The target is methylated-DNA--[protein]-cysteine S-methyltransferase from Pseudomonadota.

Target sequence: MDQIVVKTPIGKIAVDYQDDFVMEVRQVADQVRALSKKDPFAVEIQKQLTAYFSGDLEEFNLPFLFKQGTDYQLRVWDQIRKISFGSTKTYGEIAKKIKSGPRAVGNACRRNQLLLLVPCHRVVSVAGLGGFMGDDTGKLVQRKQWLLDHEQVVDS

Starting minibinder sequence: MKKKSKRYLRVYYPKGVDPREFVENLVKLAKEQGYDPEDVLEAVEKMDDEKKEELLKILKEIIKQ

Predicted structure:
């Protein structure tokens, strides 16, 4: 198992990989030291991450696997992977596709092991009608909003 | 009773990668991670990809050896 840690506009992202497969992509704390590797696959991962954040790549083209997850979680993540750059789906729309409920879809999104490769930031609430759930976890909302603004998603 | 902590393997095939190279790397990774050949077959069979049948053919060849 090898790792790179890349500084991005949304903070530092760690990517764990093995045998040319991405195994995990996650946000890490800002104090974690950036880490590069010389092997061709690590170079390709960093190249695609850089291109995505610079606006030059819309769809990641990397082999990856889900090393764990329930059958339900895998079905949710499969649907989310189909959401294109610059587009969104609601939790309800995803839930309808797999005959489930929007809260359960939200729970699966929070367990996502593959940040960006499984684009859970593209899954949103129905706009503007339920009011604002104010709390101190605004950092996650800011990162999600940054990613949507970066992809040029128009407020729906 | 079945394994209670079964690990589900789901894989994605990137464009432009040689199908045989992809399968060889997957088999190597799966062995190192403790997946058996049936877990790998299931993962490839569940792919939503136009190359699935080619990958399955290669995988079955490798497993028979």
């Amino acid at each position: 198992m090898d790792q790179i840690v890349v500084k991005t506009p949304i903070g530092k992202i760690a990517v764990d990989y093995q045998d040319d497969f991405v195994m995990e992509v996650r946000q890490v704390a800002d104090q974690v030291r950036a880490l590069s590797k010389k092997d061709p696959f690590a170079v390709e991962i960093q190249k695609q991450l850089t291109a995505y954040f610079s606006g030059d790549l819309e769809e990641f083209n990397l082999p990856f696997l889900f090393k764990q997850g329930t059958d339900y979680q895998l079905r949710v993540w499969d649907q989310i992977r189909k959401i294109s750059f610059g587009s969104t789906k609601t939790y309800g729309e995803i839930a309808k596709k797999i005959k489930s409920g929007p809260r359960a879809v939200g729970n699966a999104c929070r367990r996502n092991q593959l940040l960006l490769l499984v684009p859970c930031h593209r899954v949103v609430s129905v706009a503007g009608l339920g009011g604002f759930m104010g709390d101190d976890t605004g950092k996650l909302v800011q990162r999600k909003q940054w990613l949507l603004d970066h992809e040029q998603v128009v407020d729906s | 009773m079945k394994k209670k902590s079964k690990r589900y393997l789901r894989v994605y095939y990137p464009k432009g990668v040689d199908p045989r190279e992809f399968v060889e790397n997957l088999v190597k990774l799966a062995k190192e991670q403790g997946y058996d050949p049936e877990d790998v077959l299931e993962a490839v069979e569940k792919m939503d990809d136009e190359k699935k049948e080619e990958l399955l053919k290669i995988l079955k060849e490798i497993i028979k050896q």

All structures and binding effects described here are computational predictions, and none was measured.

When the binder's arginine 10 is changed to histidine, predicted binding weakens. Arg10 lies in a loop, where it makes a backbone hydrogen bond to target Phe66, packs against Phe66 and Leu74, and forms a salt bridge with Asp78. Histidine still hydrogen bonds to Asp78 and packs against the target's Phe64, Phe66 and Arg81, but the salt bridge, backbone bond and Leu74 contact disappear. The site seems to suit a long, positively charged side chain.

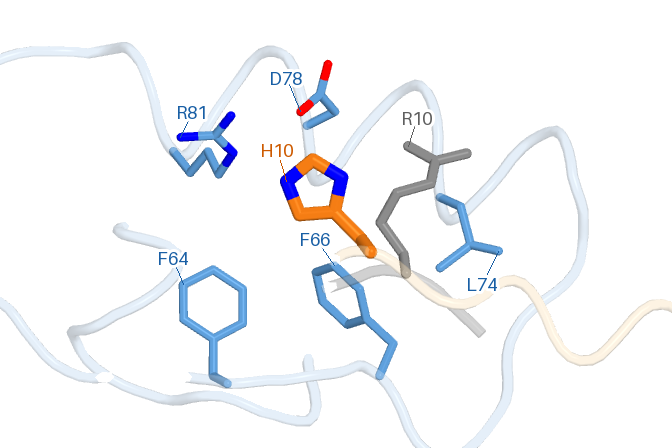
Arginine 10 to histidine, with the old side chain in gray, the new one in orange, and target Phe64, Phe66, Leu74, Asp78 and Arg81 in blue. Here and below, any dashes link polar atoms that lie close in one sampled model; the text goes by what most predictions agree on, which may be fewer bonds.

Mutating tyrosine 8 to isoleucine raises the computed affinity, and this mutant becomes the running best. Both side chains rest on target Leu74 from the same binder loop. A compact aliphatic group may fit that leucine better, although no new contact explains the gain.

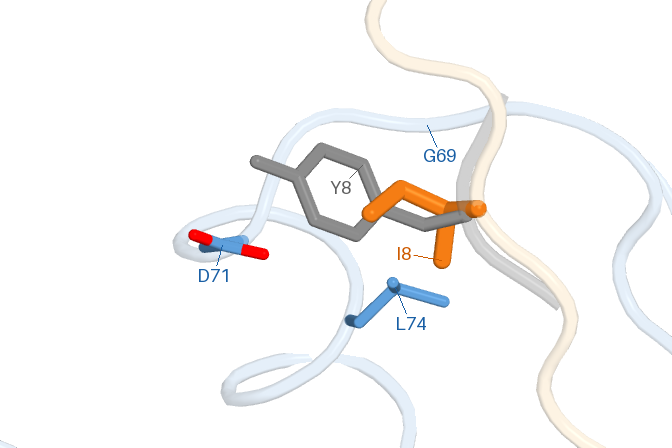
Tyrosine 8 to isoleucine, near target Gly69, Asp71 and Leu74.

The mutant combining isoleucine 8 to tryptophan, glutamate 21 to glycine, phenylalanine 22 to glutamine and glutamate 32 to valine is expected to lose much of its affinity. No reliable complex emerges. Phe22, in the binder's first helix, had covered target Phe21 and Pro63, a nonpolar patch that glutamine may suit poorly. Glycine could also loosen that helix, but no single cause can be identified.

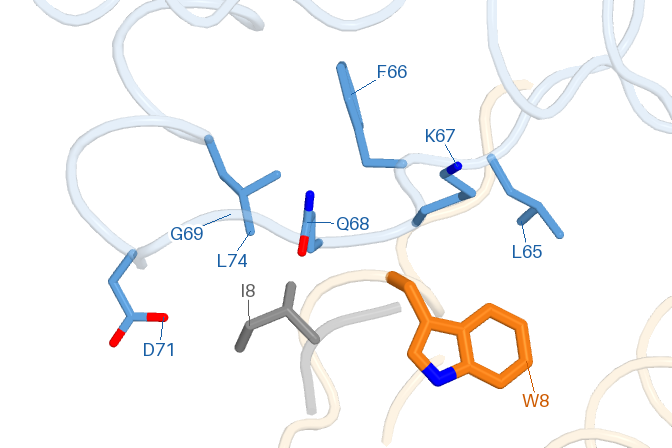
Isoleucine 8 to tryptophan, beside the target stretch from Leu65 to Gly69, with Asp71 and Leu74.

Introduced into the running best, leucine 29 to alanine and glutamate 32 to lysine produce a loss in predicted binding. Leu29 projects from the first helix onto target Gln18, Asp19, Phe21 and Leu65, which alanine only grazes. Lys32 gives up a hydrogen bond to target Gln18 but turns a like-charge encounter with Asp19 into a salt bridge. The lost packing plausibly outweighs the better charge match.

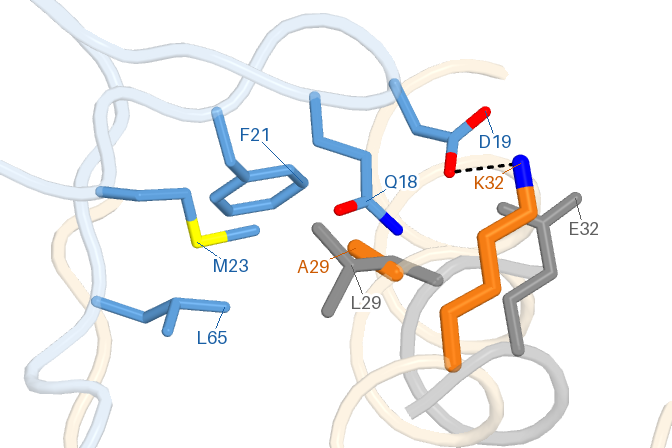
Leucine 29 to alanine and glutamate 32 to lysine, with target Gln18, Asp19, Phe21, Met23 and Leu65.

Predicted affinity for the leucine 29 to threonine mutant falls sharply. Threonine still touches target Phe21 and Leu65 and hydrogen bonds to Asp19, but no longer packs against Gln18 or Asp19. A small polar residue appears to be a poor substitute for leucine on this partly hydrophobic surface, even when its hydroxyl finds a partner.

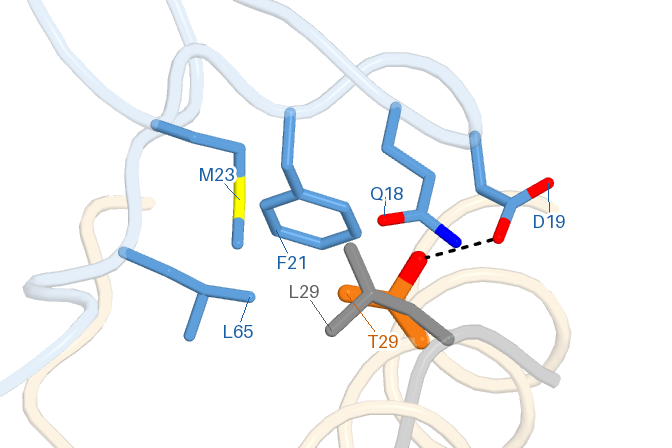
Leucine 29 to threonine, facing target Gln18, Asp19, Phe21, Met23 and Leu65.

Relative to the running best, arginine 7 to asparagine makes the modelled interaction weaker. This loop arginine has no stable partner on the target, whereas asparagine packs against target Gln68, so the contacts do not explain the loss.

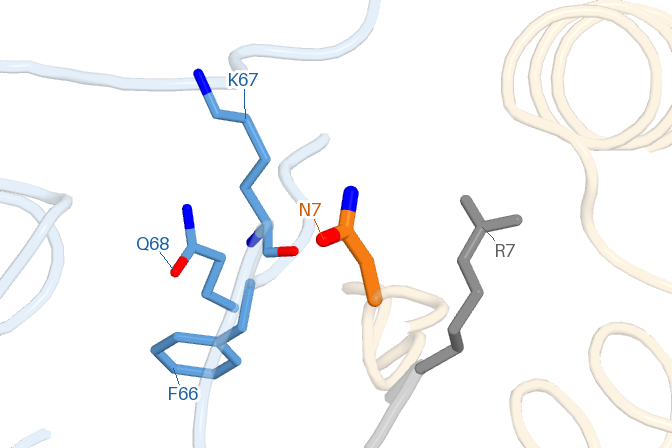
Arginine 7 to asparagine, near target Phe66, Lys67 and Gln68.

When leucine 9 to histidine, asparagine 25 to phenylalanine, leucine 26 to methionine and lysine 28 to glutamine are applied together, predicted binding weakens greatly. The complex cannot be modelled with confidence. Leu9 had packed against target Leu65, Leu26 against target Phe21, and Lys28 had paired with target Asp19. Disturbing both hydrophobic packing and a salt bridge may be too much at once.

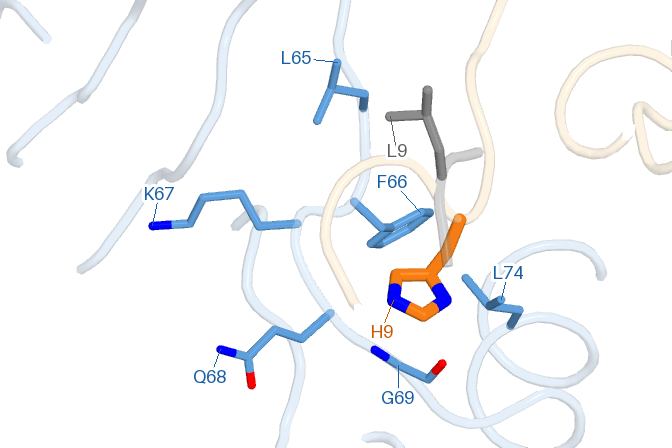
Leucine 9 to histidine, alongside the target's Leu65 to Gly69 and Leu74.

Pairing tyrosine 12 to tryptophan with glutamate 21 to arginine lowers the computed affinity. In the loop, Trp12 keeps tyrosine's backbone hydrogen bond to target Phe64 and its packing against Phe64 and Arg81. In the helix, Arg21 removes a like-charge approach to target Asp20 but scarcely reaches that residue. Neither adds a firm contact of its own, and the reason for the decline is unclear.

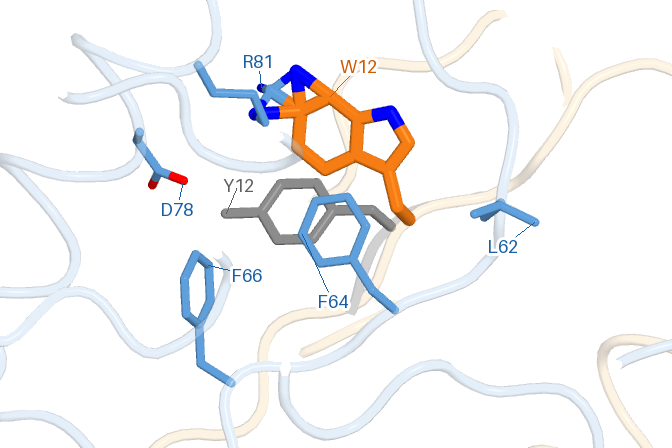
Tyrosine 12 to tryptophan, among target Leu62, Phe64, Phe66, Asp78 and Arg81.

The mutant carrying lysine 6 to histidine, valine 11 to tryptophan, tyrosine 12 to glutamine and leucine 29 to glutamine is predicted to bind far more weakly. It yields no trustworthy bound structure. The binder's Val11 and Leu29 both lay against target Leu65, so added bulk at one and polarity at the other could spoil a shared hydrophobic cluster. The other mutations may also contribute.

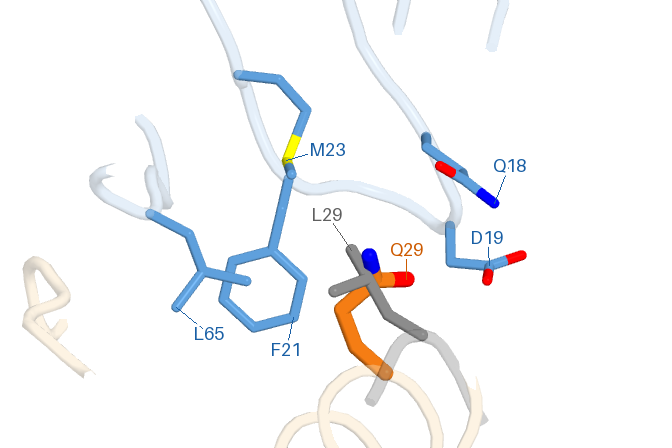
Leucine 29 to glutamine, with target Gln18, Asp19, Phe21, Met23 and Leu65.

In the running best, leucine 9 to valine, phenylalanine 22 to valine, tyrosine 35 to histidine and aspartate 48 to asparagine together reduce predicted binding. Val9 still meets target Leu65, but Val22 reaches only target Phe21 and loses Pro63. His35 lacks tyrosine's hydrogen bond to the target's Lys67 backbone, and Asn48 loses the salt bridge to target Lys82. The cost may be spread across these changes.

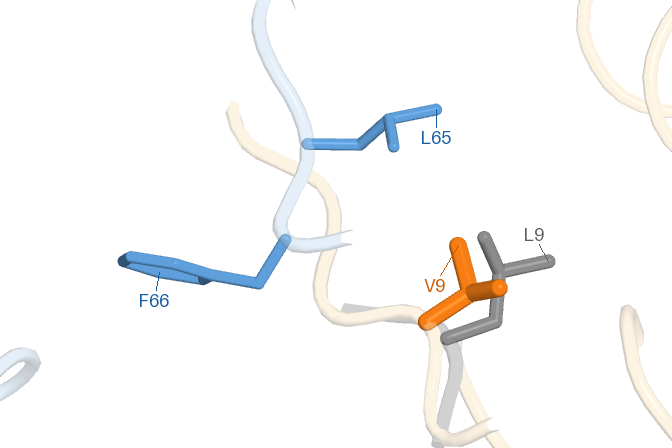
Leucine 9 to valine, next to target Leu65 and Phe66.

Predicted affinity goes up with lysine 28 to arginine and glutamate 32 to lysine, and both are carried forward. Arg28 packs against target Asp19, while the salt bridge to that aspartate passes from position 28 to Lys32. The binder's Gln33 also gains a hydrogen bond to target Lys67, and its Ile8 shifts from Leu74 toward Lys67. Relief of the repulsion at Asp19 is a likely contributor, though neither mutation is tested alone.

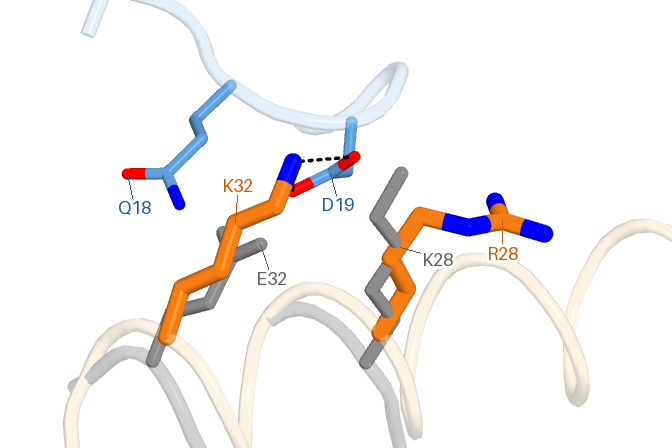
Glutamate 32 to lysine and lysine 28 to arginine, beside target Gln18 and Asp19.

Relative to the new running best, isoleucine 8 to alanine, tyrosine 12 to glutamate, lysine 15 to methionine and leucine 29 to valine make the modelled interaction much weaker. Ala8 only brushes the target. Glu12 gains a salt bridge to target Arg81 but loses tyrosine's contacts with Phe66 and Asp78. Met15 keeps the backbone bond to target Asn61, and Val29 keeps leucine's partners. Thinner packing along the loop may be responsible.

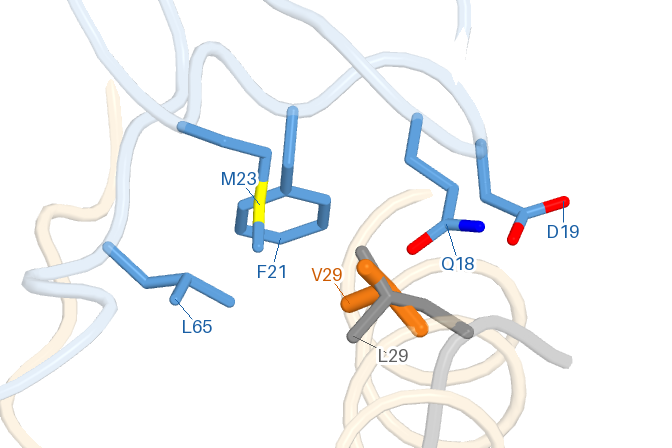
Leucine 29 to valine, against target Gln18, Asp19, Phe21, Met23 and Leu65.

When leucine 29 to valine is applied alone, binding is expected to weaken. Valine touches the same target residues as leucine, along with Met23, while the binder's Gln33 loses its hydrogen bond to target Lys67. A shorter, branched side chain may fill the site less well in this setting, despite the similar contacts.

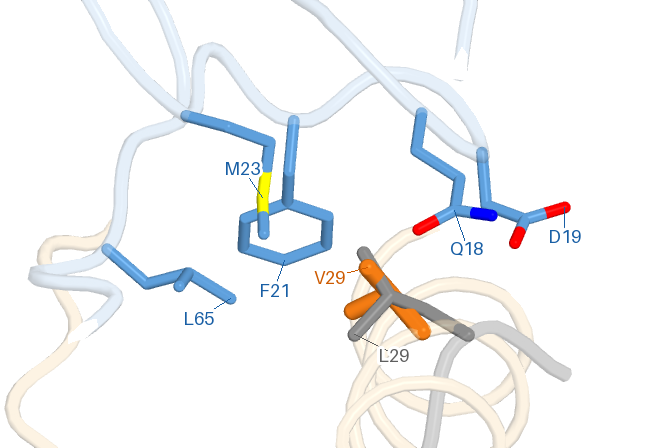
Leucine 29 to valine as a single mutation, with target Gln18, Asp19, Phe21, Met23 and Leu65.

Combining arginine 10 to tyrosine, proline 14 to methionine, arginine 28 to asparagine and glutamine 33 to glutamate brings a large drop in computed affinity. Tyr10 hydrogen bonds to target Asp78 but forfeits the salt bridge and the backbone bond to Phe66. Asn28 leaves target Asp19, and Glu33 loses the hydrogen bonds to target Gln18 and Lys67. Met14 preserves proline's contacts, so the lost polar interactions are the likelier explanation.

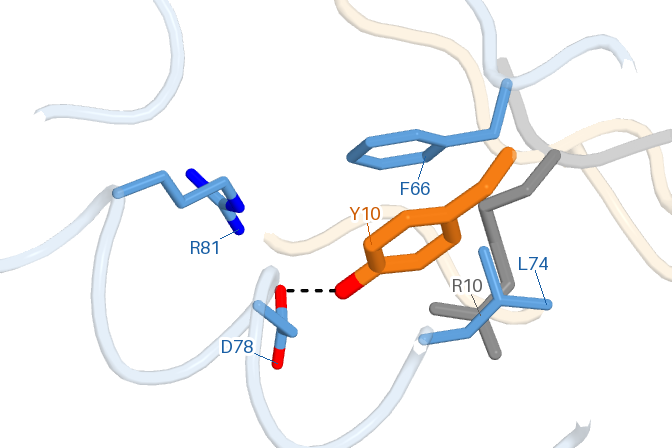
Arginine 10 to tyrosine, near target Phe66, Leu74, Asp78 and Arg81.

The mutant with serine 5 to proline, tyrosine 12 to asparagine, phenylalanine 22 to tryptophan and leucine 29 to valine is predicted to gain affinity, and it becomes the running best. Asn12 trades tyrosine's contacts with target Phe66, Asp78 and Arg81 for hydrogen bonds to the backbone of Leu62 and Phe64, while keeping the main-chain pairing with Phe64. Its short amide is well suited to bridging backbone groups. Trp22 packs against target Phe21, Pro5 makes no lasting contact, and the binder's Arg7 now bonds to the target's Lys67 backbone. Since Val29 was unfavorable alone, the gain probably depends on its companions, but none can be singled out.

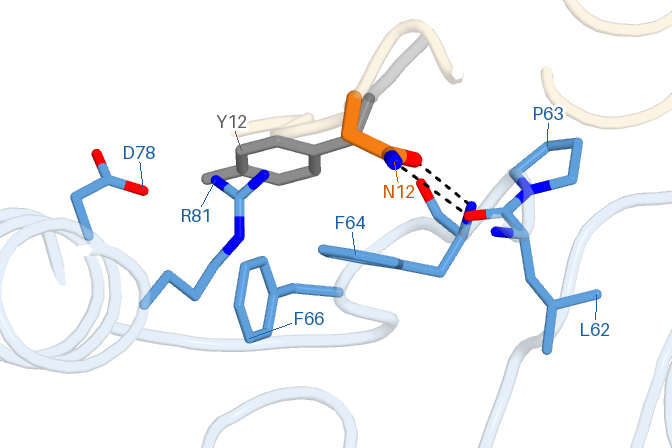
Tyrosine 12 to asparagine, with target Leu62, Pro63, Phe64, Phe66, Asp78 and Arg81.

Introduced into this running best, arginine 10 to glutamine, asparagine 12 to tyrosine, proline 14 to phenylalanine and leucine 26 to phenylalanine produce a severe loss in predicted binding. No dependable binding mode is found. The loop mutations replace residues that gripped the target from Asn61 to Phe66, and Phe26 adds bulk beside target Phe21. Tyr12 was accommodated in earlier designs, so its return is unlikely to be the whole explanation.

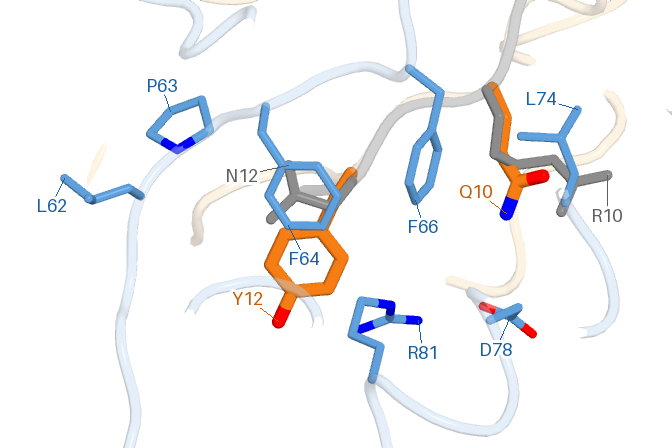
Asparagine 12 to tyrosine and arginine 10 to glutamine, near target Leu62, Pro63, Phe64, Phe66, Leu74, Asp78 and Arg81.

Predicted affinity for the single arginine 10 to glutamine mutant goes down. Glutamine preserves the backbone bond to target Phe66 and the packing against Phe66 and Leu74, losing only the salt bridge to Asp78. This is the clearest indication that the charge itself matters, and it agrees with the histidine and tyrosine mutants at this position.

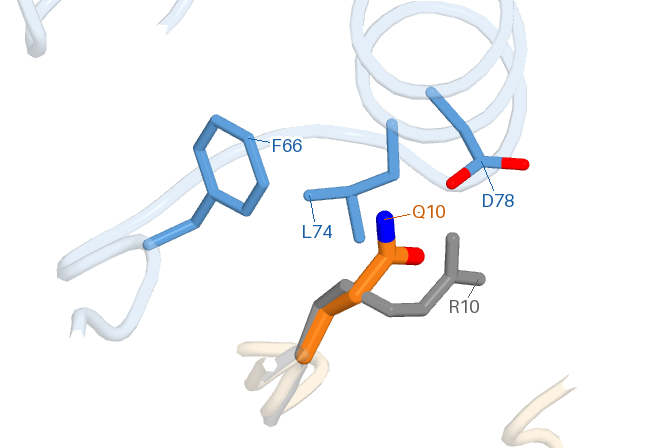
Arginine 10 to glutamine, with target Phe66, Leu74 and Asp78.

Relative to the running best, methionine 1 to glutamine and arginine 7 to asparagine make the modelled interaction weaker. Position 1 has no persistent target contact in either form. Asn7 exchanges arginine's hydrogen bond to the target's Lys67 backbone for packing against Gln68. Asn7 is the likelier cause, but it was also unfavorable when that bond was absent, so arginine may contribute something more, perhaps its charge.

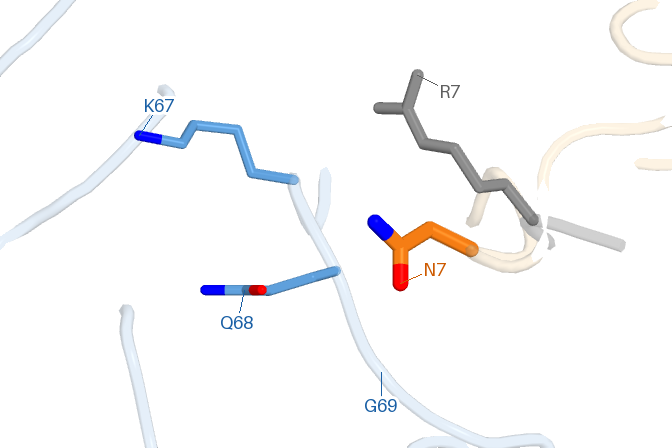
Arginine 7 to asparagine, beside target Lys67, Gln68 and Gly69.

When lysine 2 to serine and lysine 52 to arginine are applied, predicted binding stays about the same, and the running best is retained. Neither position, one near the binder's N terminus and the other in its third helix, engages the target steadily. A salt bridge appears between the binder's Arg28 and target Asp19 without a clear benefit.

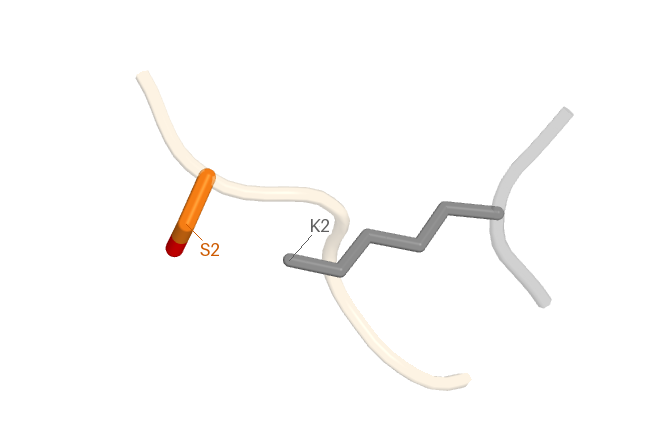
Lysine 2 to serine, with the old binder laid onto the new pose and no target residue close enough to be drawn.

The best design overall carries Pro5, Ile8, Asn12, Trp22, Arg28, Val29 and Lys32 in place of the starting residues. Its interface is modelled with confidence, and it is predicted to bind far better than the starting design.

Final sequence: MKKKPKRILRVNYPKGVDPREWVENLVRVAKKQGYDPEDVLEAVEKMDDEKKEELLKILKEIIKQ

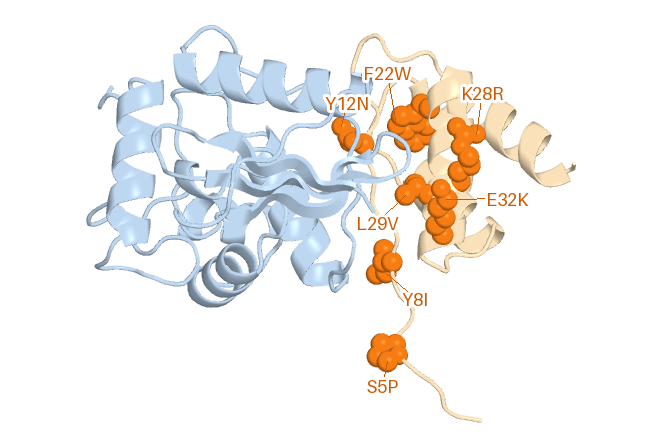
The whole final complex, with the target in pale blue, the binder in pale orange, and side chains that differ from the start as orange spheres.

The predictions favor a binder that lays a loop along the target's Asn61 to Lys67 and a helix across its Phe21. In the loop, positions 10, 12 and 15 supply backbone hydrogen bonds. Arginine is preferred at 10, where it pairs with target Asp78, and over asparagine at 7. Isoleucine suits position 8 near target Leu74, and the best design keeps aliphatic residues at 9 and 11 against target Leu65, with Pro14 on target Asn61 to Pro63. Asparagine at 12 can bind the target backbone, though its support comes from a combined mutant.

In the helix, the predictions favor an aromatic residue at 22 and aliphatic residues at 26 and 29 around target Phe21. Leucine is the better-supported choice at 29, since valine succeeds only in company. Positive side chains at 28 and 32 complement target Asp19, and Gln33 hydrogen bonds to target Gln18. The changes to avoid, on this computed evidence, are removing the charge at 10, placing a very small or polar residue at 29, and disrupting several hydrophobic contacts at once.